# Designing a minibinder for a Streptomycetaceae anti-sigma factor antagonist

The target was an anti-sigma factor antagonist from Streptomycetaceae.

Target sequence: MALSVSYGERYGWTVVQVAGEVDISGVSALRERLQRLVTEGCLRMVVDISRVDFCDSTGFAVLVATRRMLSSRGGRLRLVLPGPETHTRKILQLFGIQRIFEVHDSVDDALADLRAAVLGEPAPAAAAAGADAADAVPRPREGNKAVAD

Starting minibinder: SSEVEELKRKFENGEISPKEAFKRLLRLIKEAENDPELLERVLDLLEEVGRYAEENGIPSSRGAFAFPV

The two are predicted to dock like this:
């Protein structure tokens, strides 16, 4: 299956969708596309590999290089993997991909906090802070008191 | 020297293939849990090996690291 790479912007992030086979015949094209996006000013990127049929070690190295390039510029990379019960996901997790990348189950999940902020909805990860988000985490009970607990 | 530095020397001297180097590097990623300095050195070498394989058209570990369909 030939490599397919497309991209667009959502909520201020660039979403790159990769499908097909990432092998020696296509890896240079993928590297070139991702690096060009970063040099043209992309600092916030979602890379969706949930539809990649095959990715060898050269493809993995491209993803690592892209994350490090973004990090060096103050940017961020979020990676969308195949579903959590797939064989591909299990192999990637065995290799510790979650230690290297911020991983998500879908593009919608990867952008949920941004969509909530743009639409004026509570962020999914901050649901517990609905009333007083500023003092929900380290602050204690009240007034000017800090949370020690 | 560390296991990563020894692996780097062997790879750069042609003593091990890109396939074998990737295999060892993936194991080291797992062992670098809670060791960010080791993880960074592992990722540096992983990028070097991947770029070498890409530049030289070497079929890398298709069977060993391929994502199944």
């Amino acid at each position: 299956m030939a490599l397919s790479v497309s991209y667009g912007e959502r909520y201020g992030w660039t979403v790159v969708q990769v499908a097909g086979e990432v092998d020696i015949s296509g890896v240079s094209a993928l590297r070139e596309r991702l690096q060009r996006l970063v040099t043209e000013g992309c600092l916030r990127m979602v890379v969706d590999i949930s539809r990649v049929d095959f990715c060898d070690s050269t493809g993995f190295a491209v993803l690592v290089a892209t994350r490090r390039m973004l990090s060096s510029r103050g940017g961020r990379l979020r990676l969308v993997l195949p579903g959590p019960e797939t064989h591909t996901r299990k192999i990637l997790q065995l290799f510790g991909i979650q230690r290297i990348f911020e991983v998500h189950d879908s593009v919608d999940d990867a952008l949920a906090d941004l969509r909530a902020a743009v639409l004026g909805e509570p962020a999914p990860a901050a649901a517990a802070a609905g009333a007083d988000a500023a003092d929900a985490v380290p602050r204690p009970r009240e007034g000017n008191k800090a949370v020690a607990d | 020297s560390s296991e990563v530095e020894e692996l780097k020397r062997k790879f750069e001297n042609g003593e091990i293939s890109p396939k074998e180097a990737f295999k060892r590097l993936l194991r080291l990623i797992k062992e670098a849990e809670n060791d960010p300095e080791l993880l960074e050195r592992v990722l540096d070498l992983l990028e070097e090996v991947g770029r070498y394989a890409e530049e030289n058209g070497i079929p890398s570990s298709r069977g060993a690291f391929a994502f199944p369909v």

Every structure and ranking here came from computational prediction, with nothing measured at the bench.

## The tail and the third helix

The first variant changed the binder's last residue, valine 69 to asparagine. The valine had no steady contact with the target. The ranking held level, and the starting design remained the running best. Asn69 found no partner either, which probably explains why its chemistry mattered so little.

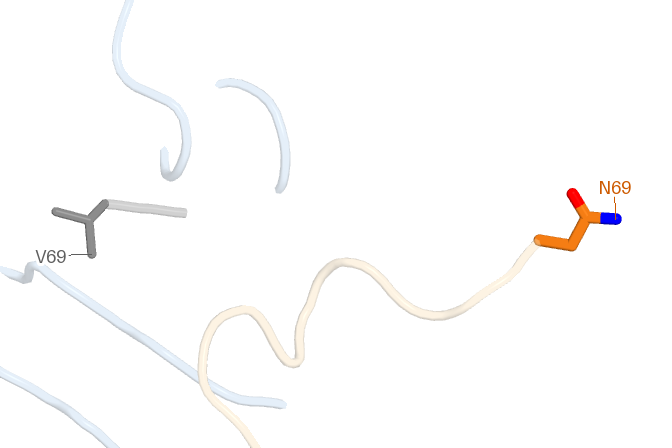
Valine 69 to asparagine, with no target residue near enough to draw; in the close-ups, old side chains are gray, new ones orange and target residues blue. Here and below, any dashes link polar atoms that lie close in one sampled model; the discussion ignores those that don't recur across predictions.

Next came glutamate 47 to valine, in the binder's third helix. The glutamate lay against target Val64, Ala65 and Arg68, forming a salt bridge with the arginine. This variant ranked better and became the running best. Val47 gave up Arg68 but kept Val64 and Ala65, while binder Arg51 and Glu54 settled against target Arg31. A compact nonpolar side chain likely suited this greasy patch, and binder Asp44 still paired with Arg68.

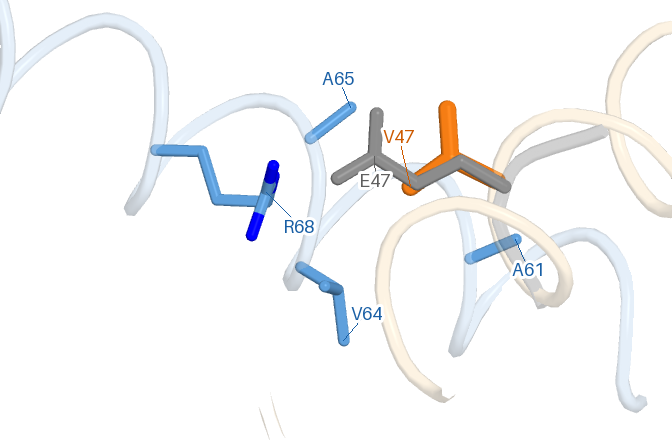
Glutamate 47 to valine, beside target Ala61, Val64, Ala65 and Arg68.

Four substitutions followed together: isoleucine 29 to leucine, lysine 30 to methionine, glutamate 54 to lysine and phenylalanine 67 to leucine. On the target, Ile29 met Arg99 and Ile100, Lys30 grazed Leu94 and Arg99, Glu54 bonded to Ser28 and Arg31, and Phe67 rested on Cys55, Phe60 and Leu92. The result was a large predicted loss, with no reliable binding pose. Placing a positive lysine beside target Arg31 was a plausible cause, though it was not tested alone.

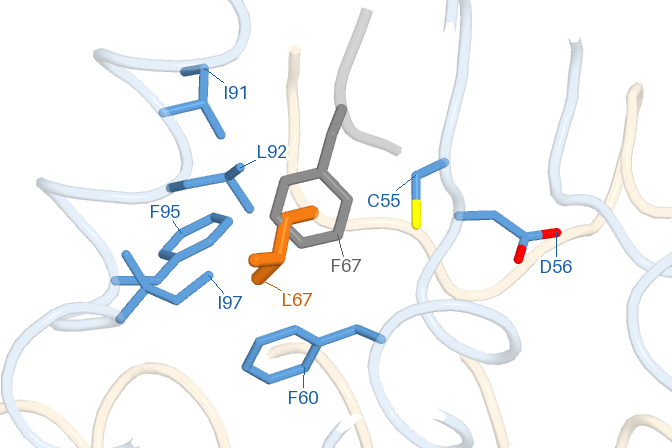
Phenylalanine 67 to leucine, overlaid on the earlier pose near target Cys55, Phe60, Leu92 and Phe95.

Alanine 32 to arginine was paired with leucine 46 to glutamate. Ala32 only brushed target Arg99, whereas Leu46 sat on target Phe60, Ala61 and Val64. The pair ranked far worse and could not be docked with confidence. Glu46 would have pushed a charge into a nonpolar surface, and Arg32 may also have repelled Arg99.

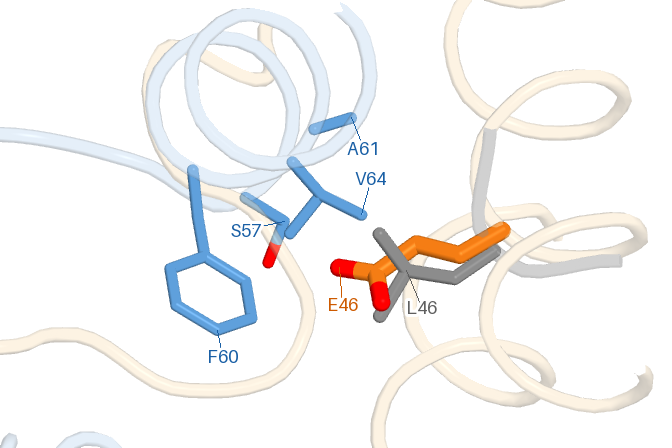
Leucine 46 to glutamate, overlaid on the earlier pose near target Phe60, Ala61 and Val64.

Another variant combined alanine 53 to proline, serine 60 to lysine, arginine 62 to valine and alanine 66 to valine. Ala53 skimmed target Ile24 and Thr58, Ser60 hydrogen-bonded to target Asp56, and Arg62 and Ala66 leaned on target Phe54. It ranked worse. Lys60 reached target Ile24, but the Asp56 bond and both Phe54 contacts disappeared. Binder Glu54 also lost packing against target Val27 and Arg31, perhaps because the neighboring proline distorted the helix.

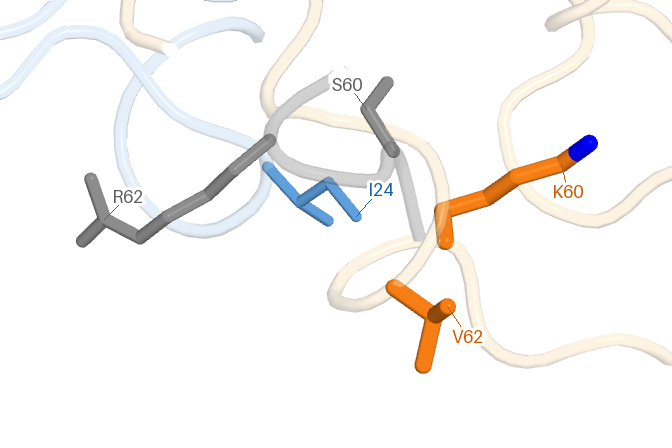
Serine 60 to lysine and arginine 62 to valine, with target Ile24.

Leucine 46 to isoleucine then reshaped the side chain covering target Phe60, Ala61 and Val64. The ranking barely moved, so the leucine stayed. Ile46 no longer reached Val64 but held the other two, suggesting that a similar hydrophobic residue could do the essential job.

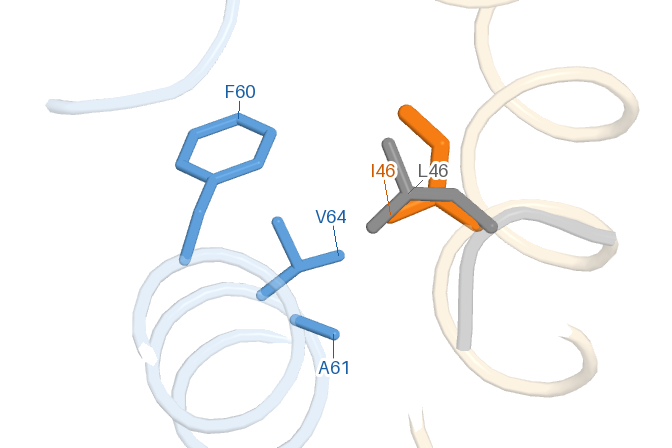
Leucine 46 to isoleucine, beside target Phe60, Ala61 and Val64.

## The two helices and the patch around target Phe60

Leucine 26 to tyrosine came with aspartate 44 to asparagine, leucine 46 to methionine and proline 59 to methionine. Leu26 had touched target Phe60 and Phe95, Asp44 had paired with target Arg68, Leu46 had covered the Phe60 patch, and Pro59 had grazed target Ile24. A large predicted loss followed, and no convincing complex emerged. Removing the charge at 44 or burying a tyrosine hydroxyl could each have contributed.

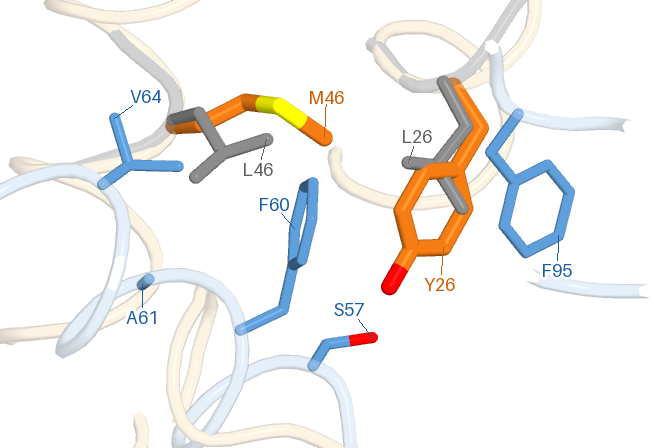
Leucine 46 to methionine and leucine 26 to tyrosine, overlaid on the earlier pose near target Phe60, Val64 and Phe95.

Two side chains in the binder's second helix were shortened: phenylalanine 22 to leucine and isoleucine 29 to valine. Phe22 rested on target Ser57, while Ile29 lay against target Ile100 and made a backbone hydrogen bond to target Arg99. This ranked far worse. Leu22 still met Ser57, but Val29 lost the hydrogen bond and only brushed target Phe95 and Ile100. The smaller residues probably left this face underfilled.

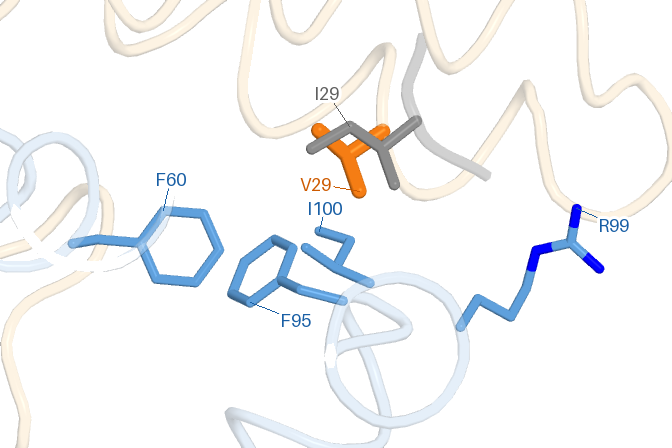
Isoleucine 29 to valine, near target Phe60, Phe95, Arg99 and Ile100.

Phenylalanine 22 to asparagine and aspartate 44 to leucine altered the residues facing target Ser57 and Arg68, respectively. The predicted loss was large, leaving no dependable pose. Leucine cannot form the salt bridge, and asparagine offers much less packing surface than a ring, so either could have been responsible.

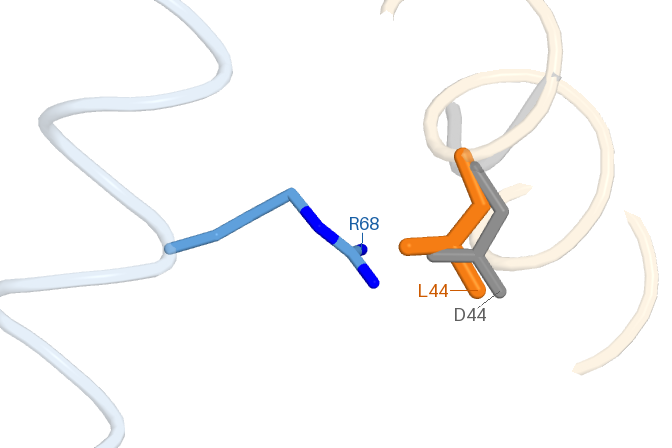
Aspartate 44 to leucine, overlaid on the earlier pose beside target Arg68.

The next variant carried leucine 46 to alanine, glutamate 54 to tyrosine, phenylalanine 67 to aspartate and proline 68 to tyrosine. Leu46 and Phe67 both touched target Phe60, Glu54 held target Ser28 and Arg31, and Pro68 met target His87 and Thr88. It ranked far worse, and its placement on the target was uncertain. Stripping out hydrophobic packing and a salt bridge together was probably too much.

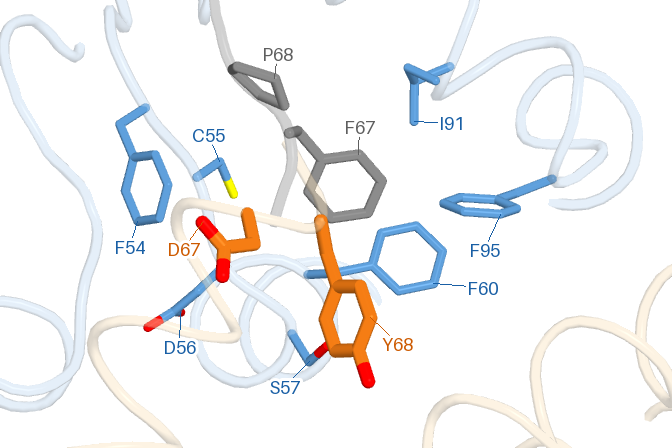
Phenylalanine 67 to aspartate and proline 68 to tyrosine, overlaid on the earlier pose near target Cys55, Phe60, Ile91 and Phe95.

Leucine 26 to tryptophan was tried with isoleucine 29 to leucine. Leu26 sat against target Phe60 and Phe95, and Ile29 against target Arg99 and Ile100. The pair brought a predicted gain and became the running best. Trp26 kept both aromatic partners and added a hydrogen bond to target Ser57, while Leu29 retained Ile100 but lost the backbone bond to Arg99. Tryptophan's broad ring and NH donor plausibly suited a nonpolar patch with a polar rim, although the two substitutions were not separated.

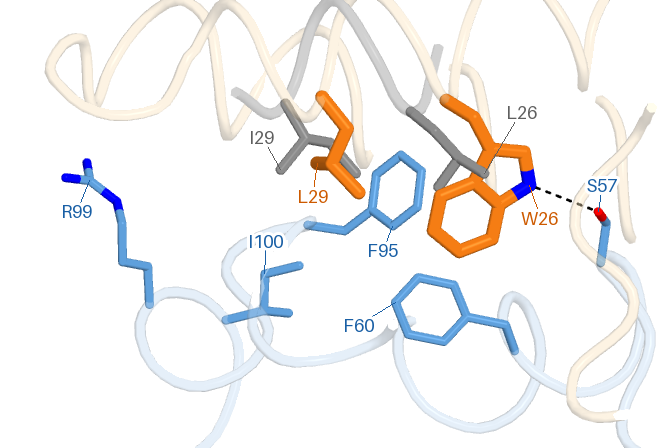
Leucine 26 to tryptophan and isoleucine 29 to leucine, with target Ser57, Phe60, Phe95 and Ile100.

## The tail and the edges of the interface

On this new background came leucine 46 to isoleucine, arginine 51 to leucine, serine 60 to leucine and phenylalanine 65 to leucine. Leu46 touched target Phe60 and Ala61, Arg51 had no steady partner, Ser60 met target Asp56, and Phe65 now nestled among target Ile49, Cys55, Thr88 and Leu92. The ranking was essentially unchanged, and nothing was kept. Leu60 shifted to target Ser57 and Thr58, and Leu65 to target Phe60 and Leu92. The tail seemed to trade one set of contacts for a comparable one.

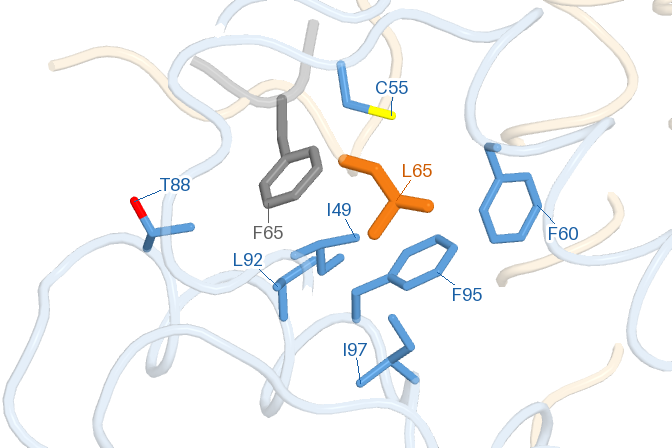
Phenylalanine 65 to leucine, among target Ile49, Cys55, Phe60, Thr88 and Leu92.

Leucine 39 to isoleucine accompanied alanine 53 to valine. Leu39 lay against target Arg99 and Ile100, while Ala53 barely reached target Ile24 and Thr58. This variant finished level with the running best and was set aside. Val53 pressed against Thr58, but Ile39 let go of Ile100, so the effects may have cancelled.

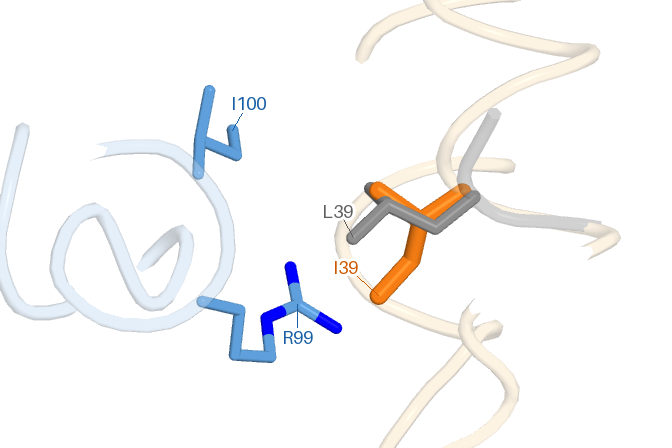
Leucine 39 to isoleucine, beside target Arg99 and Ile100.

Lysine 30 to asparagine and alanine 66 to methionine changed residues resting on target Phe95 and Phe54, respectively. The outcome was a predicted loss. Both new side chains kept those partners, so the contacts did not explain it.

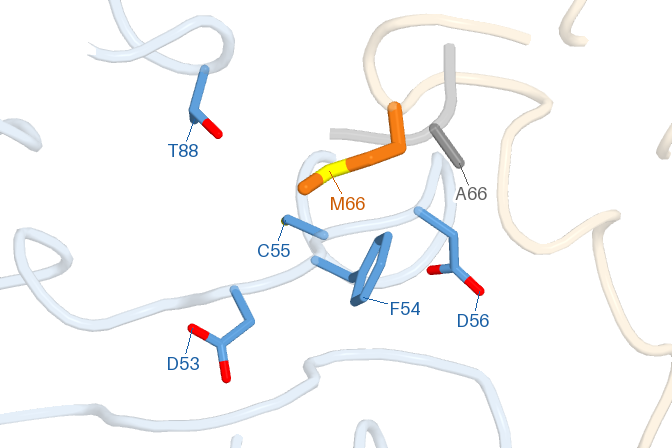
Alanine 66 to methionine, near target Phe54, Cys55 and Asp56.

Another set joined asparagine 34 to arginine, leucine 43 to alanine, glutamate 54 to arginine and alanine 66 to glycine. On the target, Asn34 grazed Arg99, Leu43 covered Val64 and Ile100, Glu54 engaged Val27, Ser28 and Arg31, and Ala66 met Phe54. It ranked far worse, without a credible pose. Both new arginines would have sat near target arginines while two packing residues shrank, making repulsion and lost burial likely causes.

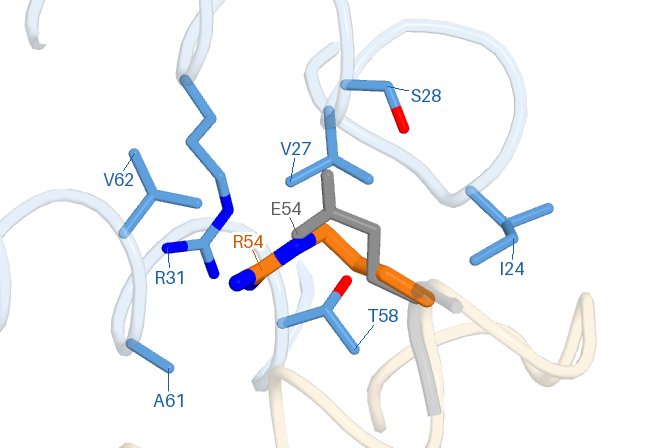
Glutamate 54 to arginine, overlaid on the earlier pose near target Val27, Ser28 and Arg31.

Tryptophan 26 to phenylalanine was combined with arginine 51 to glutamate, phenylalanine 65 to leucine and phenylalanine 67 to leucine. Trp26 touched target Ser57, Phe60 and Phe95, and Arg51 lacked a steady contact. Phe65 occupied the site around target Cys55 and Leu92, and Phe67 lay on target Ile91, Leu92 and Phe95. The variant ranked worse. Glu51 gained a salt bridge to target Arg31, but Phe26 could not hydrogen-bond to Ser57, Leu65 met only Ile91, and Leu67 came away. Those losses apparently outweighed the new charge pair.

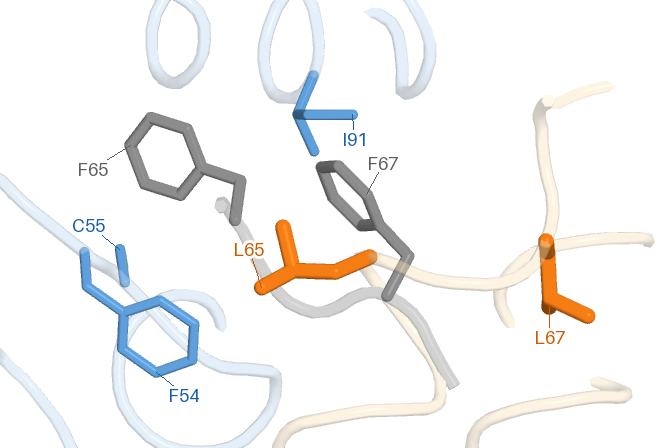
Phenylalanines 65 and 67 to leucine, with target Phe54, Cys55 and Ile91.

Serine 60 to asparagine and proline 68 to leucine both fell in the binder's tail. Ser60 rested on target Asp56, and Pro68 by now had no steady partner. The predicted loss was large, with no trustworthy pose. The old contacts offered little explanation, though losing proline's rigidity may have unsettled the tail.

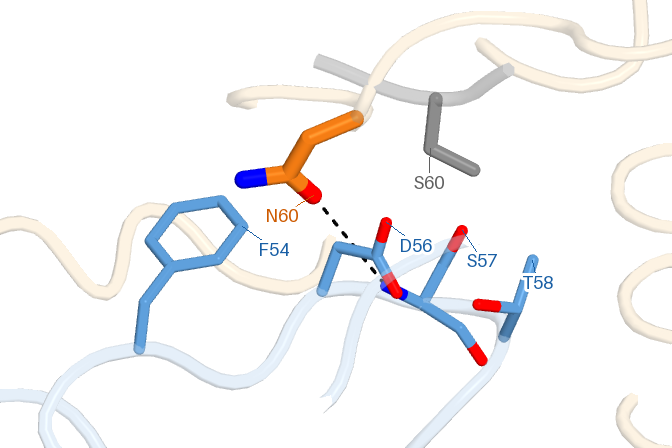
Serine 60 to asparagine, near target Phe54, Asp56, Ser57 and Thr58.

Glutamate 33 to glycine came with alanine 53 to valine, phenylalanine 65 to leucine and phenylalanine 67 to isoleucine. Glu33 made a backbone hydrogen bond to target Arg99, Ala53 skimmed target Ile24 and Thr58, and both phenylalanines lay around target Leu92. This ranked better and became the running best. Gly33 kept its bond, and binder Leu29 regained one to Arg99. On the target, Val53 packed against Ile24 and Thr58, Leu65 formed backbone hydrogen bonding with Ser57, and Ile67 met Asp56, Ile91 and Phe95. Val53 and Leu65 had appeared before without a gain, so the benefit may have depended on the combination.

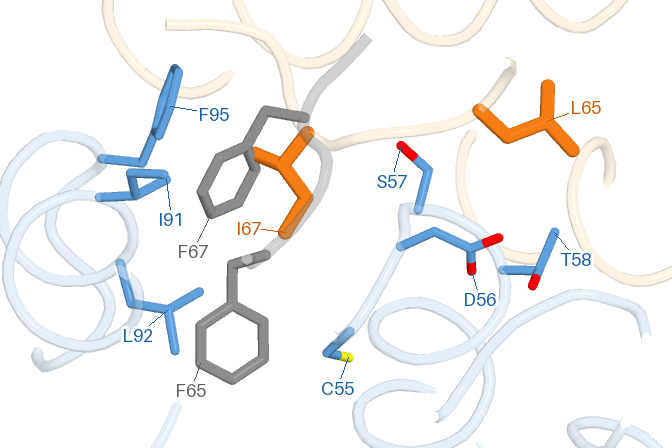
Phenylalanine 67 to isoleucine and phenylalanine 65 to leucine, near target Asp56, Ser57, Ile91 and Phe95.

## The whole interface

That last variant was the best overall, ranking far better than the start with a confidently predicted interface. It carried Trp26, Leu29, Gly33, Val47, Val53, Leu65 and Ile67.

Final minibinder: SSEVEELKRKFENGEISPKEAFKRLWRLLKEAGNDPELLERVLDLLVEVGRYVEENGIPSSRGALAIPV

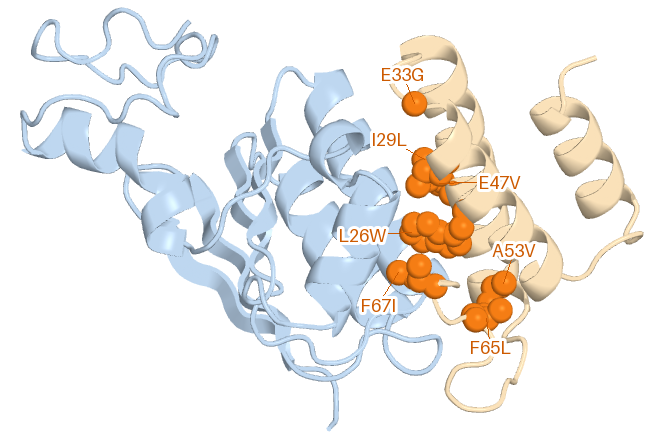
The final complex, with the target pale blue, the binder pale orange and side chains that differ from the start as orange spheres.

The predictions favored well-fitted hydrophobic side chains over the target's Phe60, Ala61, Val64, Ala65, Phe95 and Ile100. On the binder, that meant tryptophan at 26, which also bonded to target Ser57, leucine at 29, 39 and 43, and leucine or isoleucine at 46. Valine at 47 was the only gain traced to a single substitution. Binder Phe22 and Val53 covered the neighboring surface around target Thr58.

Around that core, the predictions favored acidic binder residues facing the target's arginines: Glu40 and Asp44 by Arg67 and Arg68, and Glu54 by Arg31. Every variant replacing Asp44 or Glu54 ranked far worse, though always with other substitutions present. The tail was more changeable, and did best with Ala66 on target Phe54, Leu65 bonded through its backbone to target Ser57, and Ile67 against target Ile91 and Phe95.

The combinations to avoid, by these predictions, were those that put a charge at binder position 46, shrank the packing residues at 22, 29, 43 or 46, or set positive side chains against the target's arginines.